The target is a DUF4402 domain-containing protein from Sphingomonadales; the sequence shown may be only one domain of it.

Target sequence: MMNVGTVIRIVLAFALPLPGTASIAQSCQLCATAPADPAPSLRALSVTIDAALDFSTAVYTNRDSGSIAIEARTGRRQMIGFAALGGPALAGTVTITGEPFARVTVNLPRTVVLTSNLGGTADVTEIRTDLPPHPVIGPNGRLVFTFGGRLTARNGVDGDFRGRIPVTVDYN

Starting minibinder, 80 residues: GEADVKIEIRKGKDVYRIERKYKTSDIERALYLAFYKAFKEAEKKGIKDFILNITIRIGEKETPYKYTFDPDGKQLEESQ

Predicted complex (target, then binder):
Amino acid sequence: MMNVGTVIRIVLAFALPLPGTASIAQSCQLCATAPADPAPSLRALSVTIDAALDFSTAVYTNRDSGSIAIEARTGRRQMIGFAALGGPALAGTVTITGEPFARVTVNLPRTVVLTSNLGGTADVTEIRTDLPPHPVIGPNGRLVFTFGGRLTARNGVDGDFRGRIPVTVDYN
Amino acid sequence: GEADVKIEIRKGKDVYRIERKYKTSDIERALYLAFYKAFKEAEKKGIKDFILNITIRIGEKETPYKYTFDPDGKQLEESQ
């Protein structure tokens, strides 16, 4: 007597309750460490991804390689080997919440690997922000910044490439 | 310890200078106090977008900091 239906239902139930698209930023609380003997007035740091880095308005135009760069400050798109289909490229946008006037260190990876909706892969390199060298949380307890990068597709892959880029923040 | 702090708030051609001494040898604490003072003074003057220059001297070391704030309070990257 086999309970095959029970095993199948457990697997399906596990797959259904969890949103499979949980953002890279979900582990941000694990990156913020409380001091061993803290000054209790510092607010907990949190990170909200307001907009993903979005390269999705372009197609590969018959080269062995190509790239799309998005400048963090302006959102300006620069393309080699891709053609624009319309619509703006989107820089990523992040909001940090924490202690007003406190300096923080914000870390992003320099590179990530993305997959397209058509099954190809691409590298995002040159990940940069519009942050000043020594960013400070503003008087409203917020620090907002944008980030960009360079998408390089391999082997003539078309499709939509969208970024999930891990962001960590710590007080200085 | 003691930190000597020079604050300059610049909006267009208007320049406001503030000098303070704080009882700390911690640069981060001195910066925290400098930002608090600078934003309080900017609020008094009704200034939201400005360039903020802070120079902190602790002992023999003098360290400059520069921040640019737009009308929405966003920190702009210093030009390269």

Nothing here has been measured in a laboratory: the structures are computed, and each effect is called from how a structure prediction model scores the interface.

Problem: Is the predicted binding of the binder to the target lower or higher after Phe35Trp + Lys74Met, made in the starting design?

Solution: Lower, and by a large margin. Phe35 sits on the binder's helix 1, against the target's Phe101 and Val136. Lys74, on strand 5, forms a salt bridge with the target's Asp130. The model gives no trustworthy placement for either new side chain. Methionine has no charge to offer Asp130, and tryptophan is bulkier than phenylalanine; either could plausibly hurt, but the pair can't tell us which does. The starting design remains the best design so far.

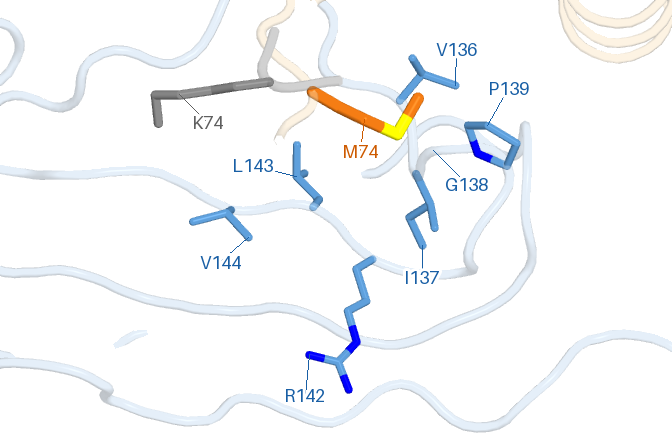
The Lys74Met replacement near the target's Val136, Pro139 and Val144, with the old side chain gray, the new one orange and the target blue. In every panel, a dashed line is a polar contact in that particular model; the text goes by what most predictions agree on, which may be fewer bonds.

Problem: Suppose a colleague asks you to check the Glu28Leu mutant. Is it predicted to be a better binder than the best design so far?

Solution: No, it is predicted to be a much poorer one. Glu28, on helix 1, pairs its negative charge with the target's Arg103 and also rests against Asn172. Leucine is similar in bulk but carries no charge, so the likely cost is the salt bridge. The model can't settle on a pose for the mutant, so its actual contacts stay unknown. The replacement is dropped.

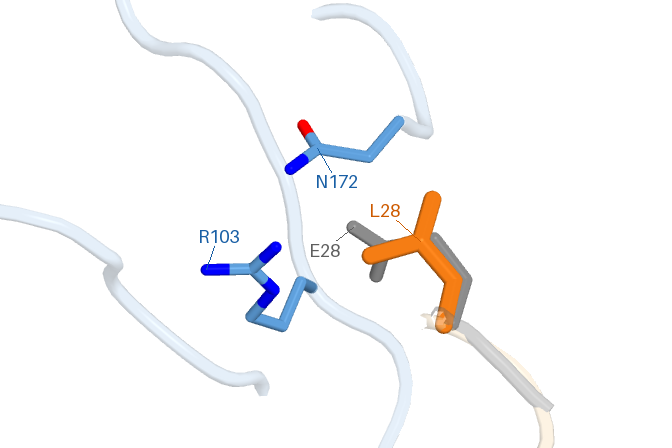
The Glu28Leu replacement beside the target's Arg103 and Asn172, laid onto the earlier design's pose.

Problem: In terms of predicted binding, is the Glu28Lys mutant an improvement or a regression over the best design so far?

Solution: A regression, again a large one. The position is the same, and so are the original partners: Arg103 through a salt bridge, Asn172 through contact. This time the charge is reversed rather than removed. Lysine and arginine are both positive, so we can infer repulsion where there was attraction. Here too the predicted pose is unreliable, and the best design so far keeps Glu28.

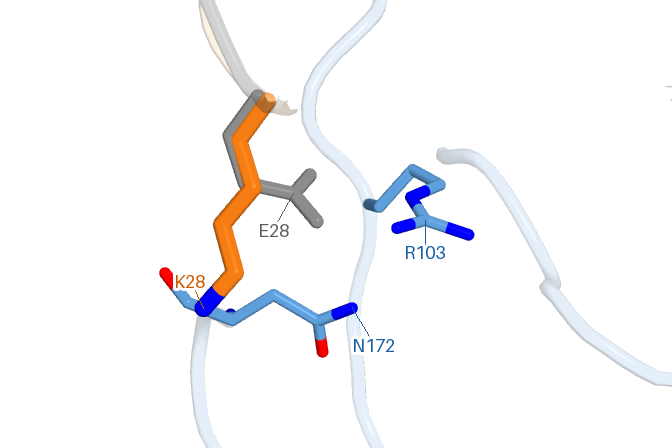
The Glu28Lys replacement facing the target's Arg103 and Asn172, laid onto the earlier design's pose.

Problem: Is Tyr67Gln + Leu76Tyr a predicted upgrade over the best design so far?

Solution: No, it's a downgrade, plain but not among the largest. Tyr67, on strand 4, touches the target's Pro132, His134 and Val136, and its side chain hydrogen-bonds to the backbone of His134. Gln67 keeps only the Pro132 contact. On strand 5, Leu76 has slight contact with Asp130 and Pro132, while Tyr76 lies against Arg73. Elsewhere, the binder's Tyr32 gains a hydrogen bond to Glu99, and Glu77 reaches Pro133. The losses at position 67 are a reasonable suspect, since glutamine has no aromatic ring, but the two replacements are not separated. Neither is kept.

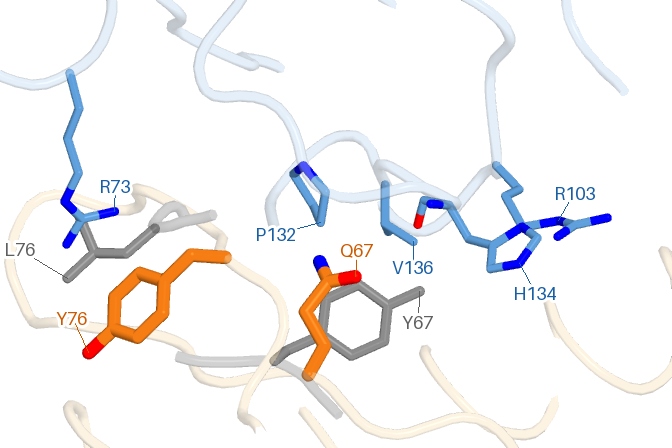
The Tyr67Gln and Leu76Tyr replacements among the target's Arg73, Pro132, His134 and Val136.

Problem: After Tyr32Glu, is the binder's predicted hold on the target lower or higher?

Solution: Much lower. Tyr32, on helix 1, lies against the target's Phe101. Glutamate swaps a large aromatic surface for a smaller, negatively charged group, which is probably a poor match for a phenylalanine ring. No dependable pose comes out for the mutant, so this is an inference from chemistry and not from observed contacts. Tyr32 stays.

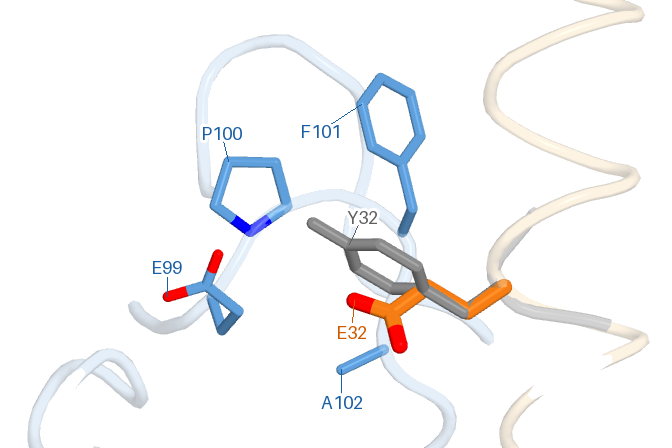
The Tyr32Glu replacement near the target's Glu99, Phe101 and Ala102, laid onto the earlier design's pose.

Problem: Now a check you might be handed: is the Tyr65Asn + Glu78Phe mutant predicted to bind better than the best design so far?

Solution: No, the prediction is far poorer. Yet both original residues are marginal at the interface: Tyr65, on strand 4, just grazes the target's Arg103, and Glu78, on strand 5, just grazes Pro133. Contacts that small don't explain so large a drop. With no reliable pose for the mutant, and two replacements made together, the cause stays open. The best design so far is unchanged.

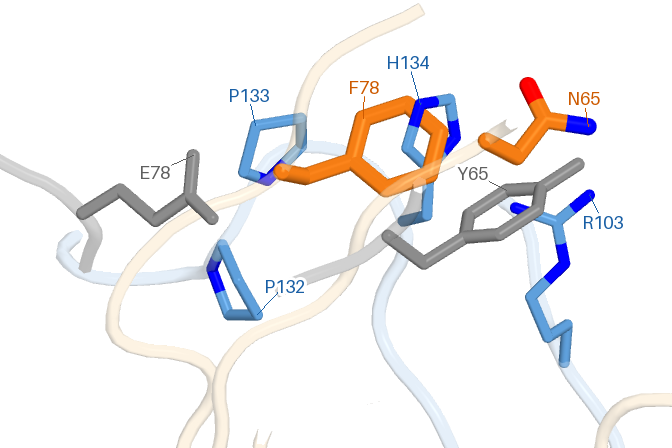
The Glu78Phe and Tyr65Asn replacements near the target's Arg103, Pro133 and His134, laid onto the earlier design's pose.

Problem: Does Gln75Glu count as an improvement or a regression in predicted binding?

Solution: A regression, and a large one. Gln75, on strand 5, sits against the target's Pro132 and Val136, and its side chain hydrogen-bonds to the backbone of Val136. Glutamate is almost the same size, so the new negative charge, set beside two nonpolar residues, is the likelier trouble. The model does not commit to a pose for Glu75, so we can't see which contacts survive. Gln75 is retained.

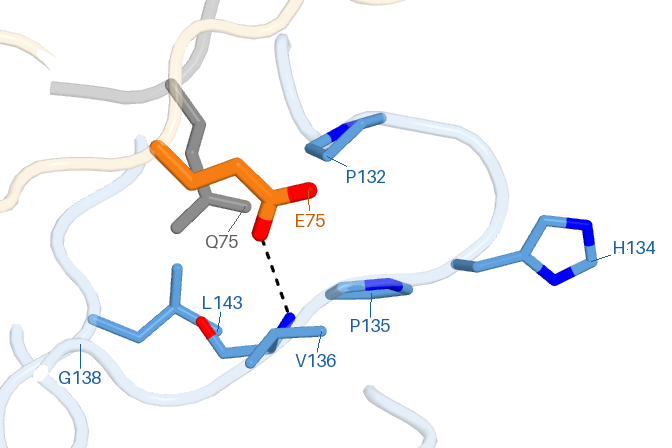
The Gln75Glu replacement beside the target's Pro132, Val136 and Leu143.

Problem: Is Phe39Ile an upgrade over the best design so far, as far as the prediction goes?

Solution: No, it's a steep downgrade. Phe39, on helix 1, contacts the target's Phe101 and Pro139. Isoleucine is still hydrophobic, so greasiness alone evidently doesn't satisfy this spot. It is smaller and has no aromatic ring, and the inference is that it fills the space less well. The mutant's pose is too uncertain to confirm that, and the replacement is not carried forward.

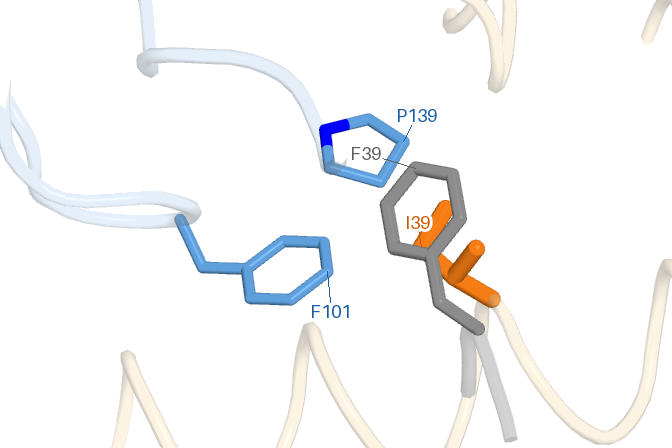
The Phe39Ile replacement against the target's Phe101 and Pro139.

Problem: We return to strand 5. Is predicted binding lower or higher after Gln75Asp?

Solution: Far lower. The original glutamine touches the target's Pro132 and Val136 and hydrogen-bonds to the backbone of Val136. Aspartate brings the same negative charge as the glutamate tried here before, on a shorter side chain. Charge is the feature the two failed predictions share, so it remains the simplest suspect, with lost reach perhaps adding to it. Once more there is no pose to lean on, and Gln75 stays.

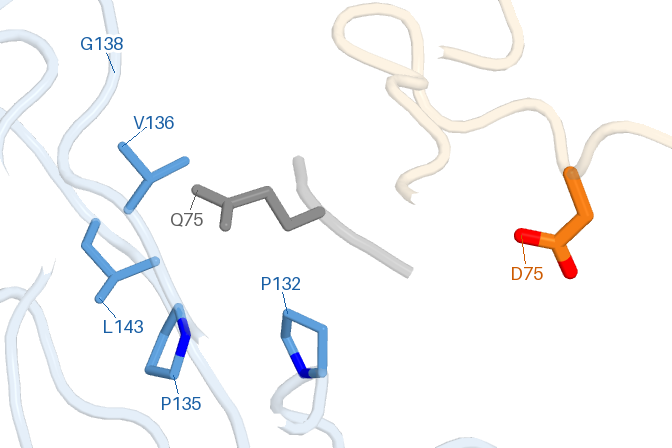
The Gln75Asp replacement near the target's Pro132, Pro135 and Val136, laid onto the earlier design's pose.

Problem: Say you are asked to vet Phe39Asp + Gln75Leu. Is this mutant the better binder by prediction?

Solution: No, it's much the poorer. Phe39 gives up its aromatic ring, which meets the target's Phe101 and Pro139, for a small charged group. Gln75 becomes a side chain that cannot hydrogen-bond to the backbone of Val136, though it could still suit Pro132 and Val136. Either change might do the damage. They arrive together and the model finds no credible pose, so neither takes the blame alone. The best design so far stands.

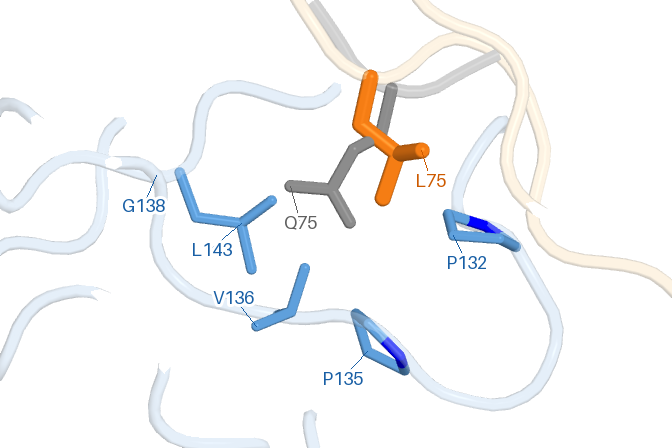
The Gln75Leu replacement beside the target's Pro132, Val136 and Leu143, laid onto the earlier design's pose.

Problem: In predicted binding, is Phe35Pro an improvement or a regression?

Solution: A regression, by a wide margin. Phe35 is a helix 1 residue in contact with the target's Phe101 and Val136. Proline removes the aromatic ring and is also a well-known helix breaker, so the helix that carries much of this interface may itself be disturbed. That is inference, since the mutant has no pose we can trust. Phe35 is kept.

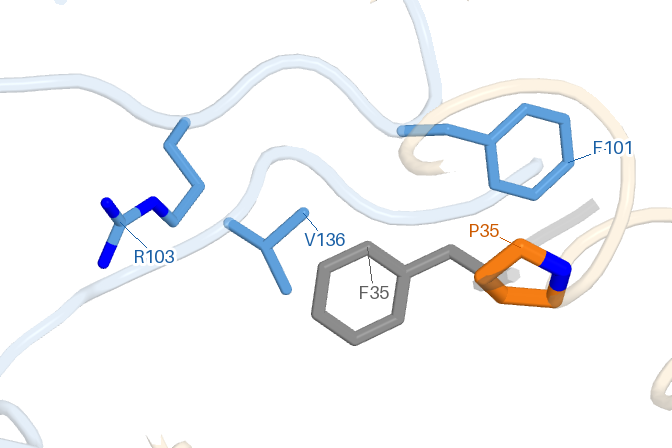
The Phe35Pro replacement near the target's Phe101, Arg103 and Val136, laid onto the earlier design's pose.

Problem: Is Phe35Lys, at the same position, a predicted upgrade?

Solution: No, it's a large downgrade. Lysine suits a helix better than proline does, so helix breaking can't be the whole story at position 35. What lysine lacks is the aromatic, uncharged surface that meets the target's Phe101 and Val136, and that is the probable loss. The model again declines to place the new side chain with any certainty. The best design so far still carries Phe35.

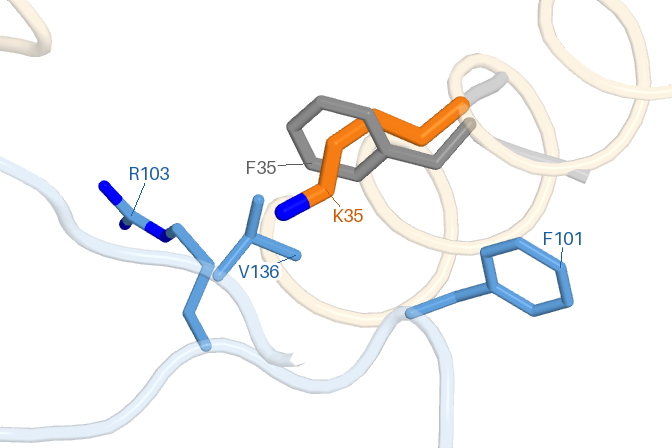
The Phe35Lys replacement near the target's Phe101, Arg103 and Val136, laid onto the earlier design's pose.

Problem: Is the predicted binding lower or higher after Leu76Phe?

Solution: Higher, by a large margin. Leu76, on strand 5, has only slight contact with the target's Asp130 and Pro132. Phe76 instead lies against Arg73, and an aromatic ring can pair favorably with arginine's flat, charged group. Elsewhere the binder's Tyr32 gains a hydrogen bond and contact with Glu99, and Phe69 reaches Val136. The new ring probably helps, though Tyr76 also met Arg73 in the earlier, poorer double mutant, so that contact is not enough by itself. Leu76Phe is carried forward, and this mutant becomes the best design so far.

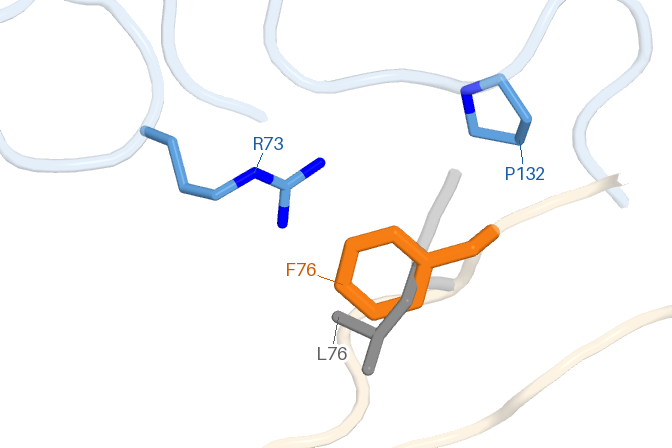
The Leu76Phe replacement near the target's Arg73 and Pro132, with the old binder laid onto the new pose.

Problem: Someone wants your verdict on Tyr32Met + Tyr36Lys, added to Phe76. Is it predicted to bind better than the best design so far?

Solution: Yes, it's the better binder by prediction, a plain gain. On helix 1, Tyr32 hydrogen-bonds to the target's Glu99 and touches Glu99, Phe101 and Ala102. Met32 gives up that hydrogen bond but keeps the three contacts and adds Leu42; a flexible, nonpolar side chain plausibly suits this patch. Lys36 stays against Phe101, as Tyr36 did. Elsewhere Lys74 gains contact with Asp130 and Glu77 a hydrogen bond to His134, while Phe69 loses Val136. The credit can't be divided, so both replacements go forward together in the new best design so far.

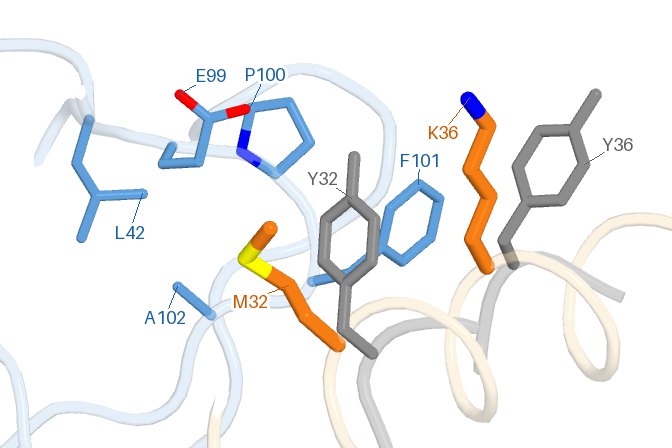
The Tyr32Met and Tyr36Lys replacements around the target's Leu42, Glu99, Phe101 and Ala102.

Problem: Is Leu31Trp an improvement or a regression in predicted binding?

Solution: A regression, and a large one. Leu31, on helix 1, touches the target's Arg103, and Trp31 still does. The differences lie elsewhere: the binder's Tyr67 loses its hydrogen bond to Arg103, Lys74 its contact with Asp130, and Gln75 its contact with Pro135. Tryptophan is much larger than leucine, so it may be crowding its neighbors out of place. Leu31 is restored.

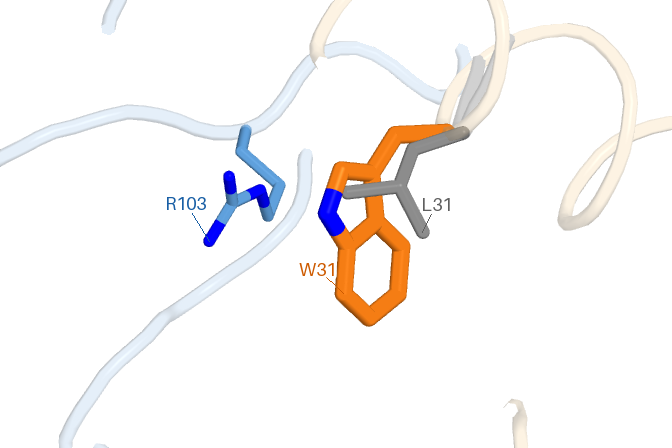
The Leu31Trp replacement against the target's Arg103.

Problem: Is Glu77Ala an upgrade over the best design so far, going by the prediction?

Solution: No, it's a sideways move. That may surprise you, because Glu77, on strand 5, is busy: a salt bridge with the target's Arg103, hydrogen bonds to the side chain and backbone of His134, and contact with Pro132, Pro133 and His134. Ala77 keeps only Pro132. The whole pose shifts, though. Met32 loses Glu99, Phe35 loses Arg103 and Lys74 loses Asp130, while Phe69 gains Pro139 and Phe76 gains Phe101 and Val136. The new contacts may offset the lost ones. With no predicted gain, Glu77 stays.

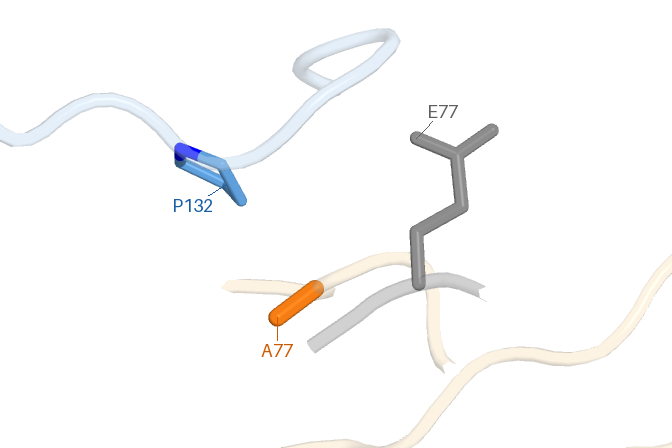
The Glu77Ala replacement beside the target's Pro132, with the old binder laid onto the new pose.

The overall best is therefore the design carrying Leu76Phe, Tyr32Met and Tyr36Lys, predicted to be far better than the starting one.

Final design: GEADVKIEIRKGKDVYRIERKYKTSDIERALMLAFKKAFKEAEKKGIKDFILNITIRIGEKETPYKYTFDPDGKQFEESQ

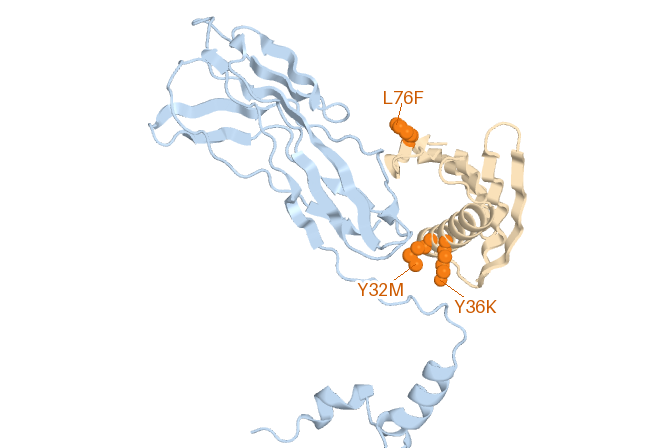
The whole final complex, with the target pale blue, the binder pale orange and the side chains that differ from the start as orange spheres.

So what does this target want from a binder? The predictions favor a helix that lays hydrophobic side chains along Phe101. Phenylalanine is the choice at position 35, where proline and lysine both fare badly, and at 39, where even isoleucine falls short. Position 32 accepts methionine but not glutamate, and 36 tolerates lysine, though those two favorable changes are only seen together. Position 31 favors leucine over the bulkier tryptophan.

Arg103 calls for a negative charge at position 28; both a neutral and a positive side chain are predicted to cost a great deal. On strand 5, position 75 favors a neutral, polar glutamine beside Pro132 and Val136, and acids there are best avoided. Position 76 favors phenylalanine against Arg73. Glu77, for all its contacts, looks replaceable.

Some advice must stay tentative. Keeping Tyr67 near His134 and Lys74 opposite Asp130 is sensible, but each was changed only alongside another residue. The same holds for Tyr65 and Glu78, whose importance the contacts don't explain.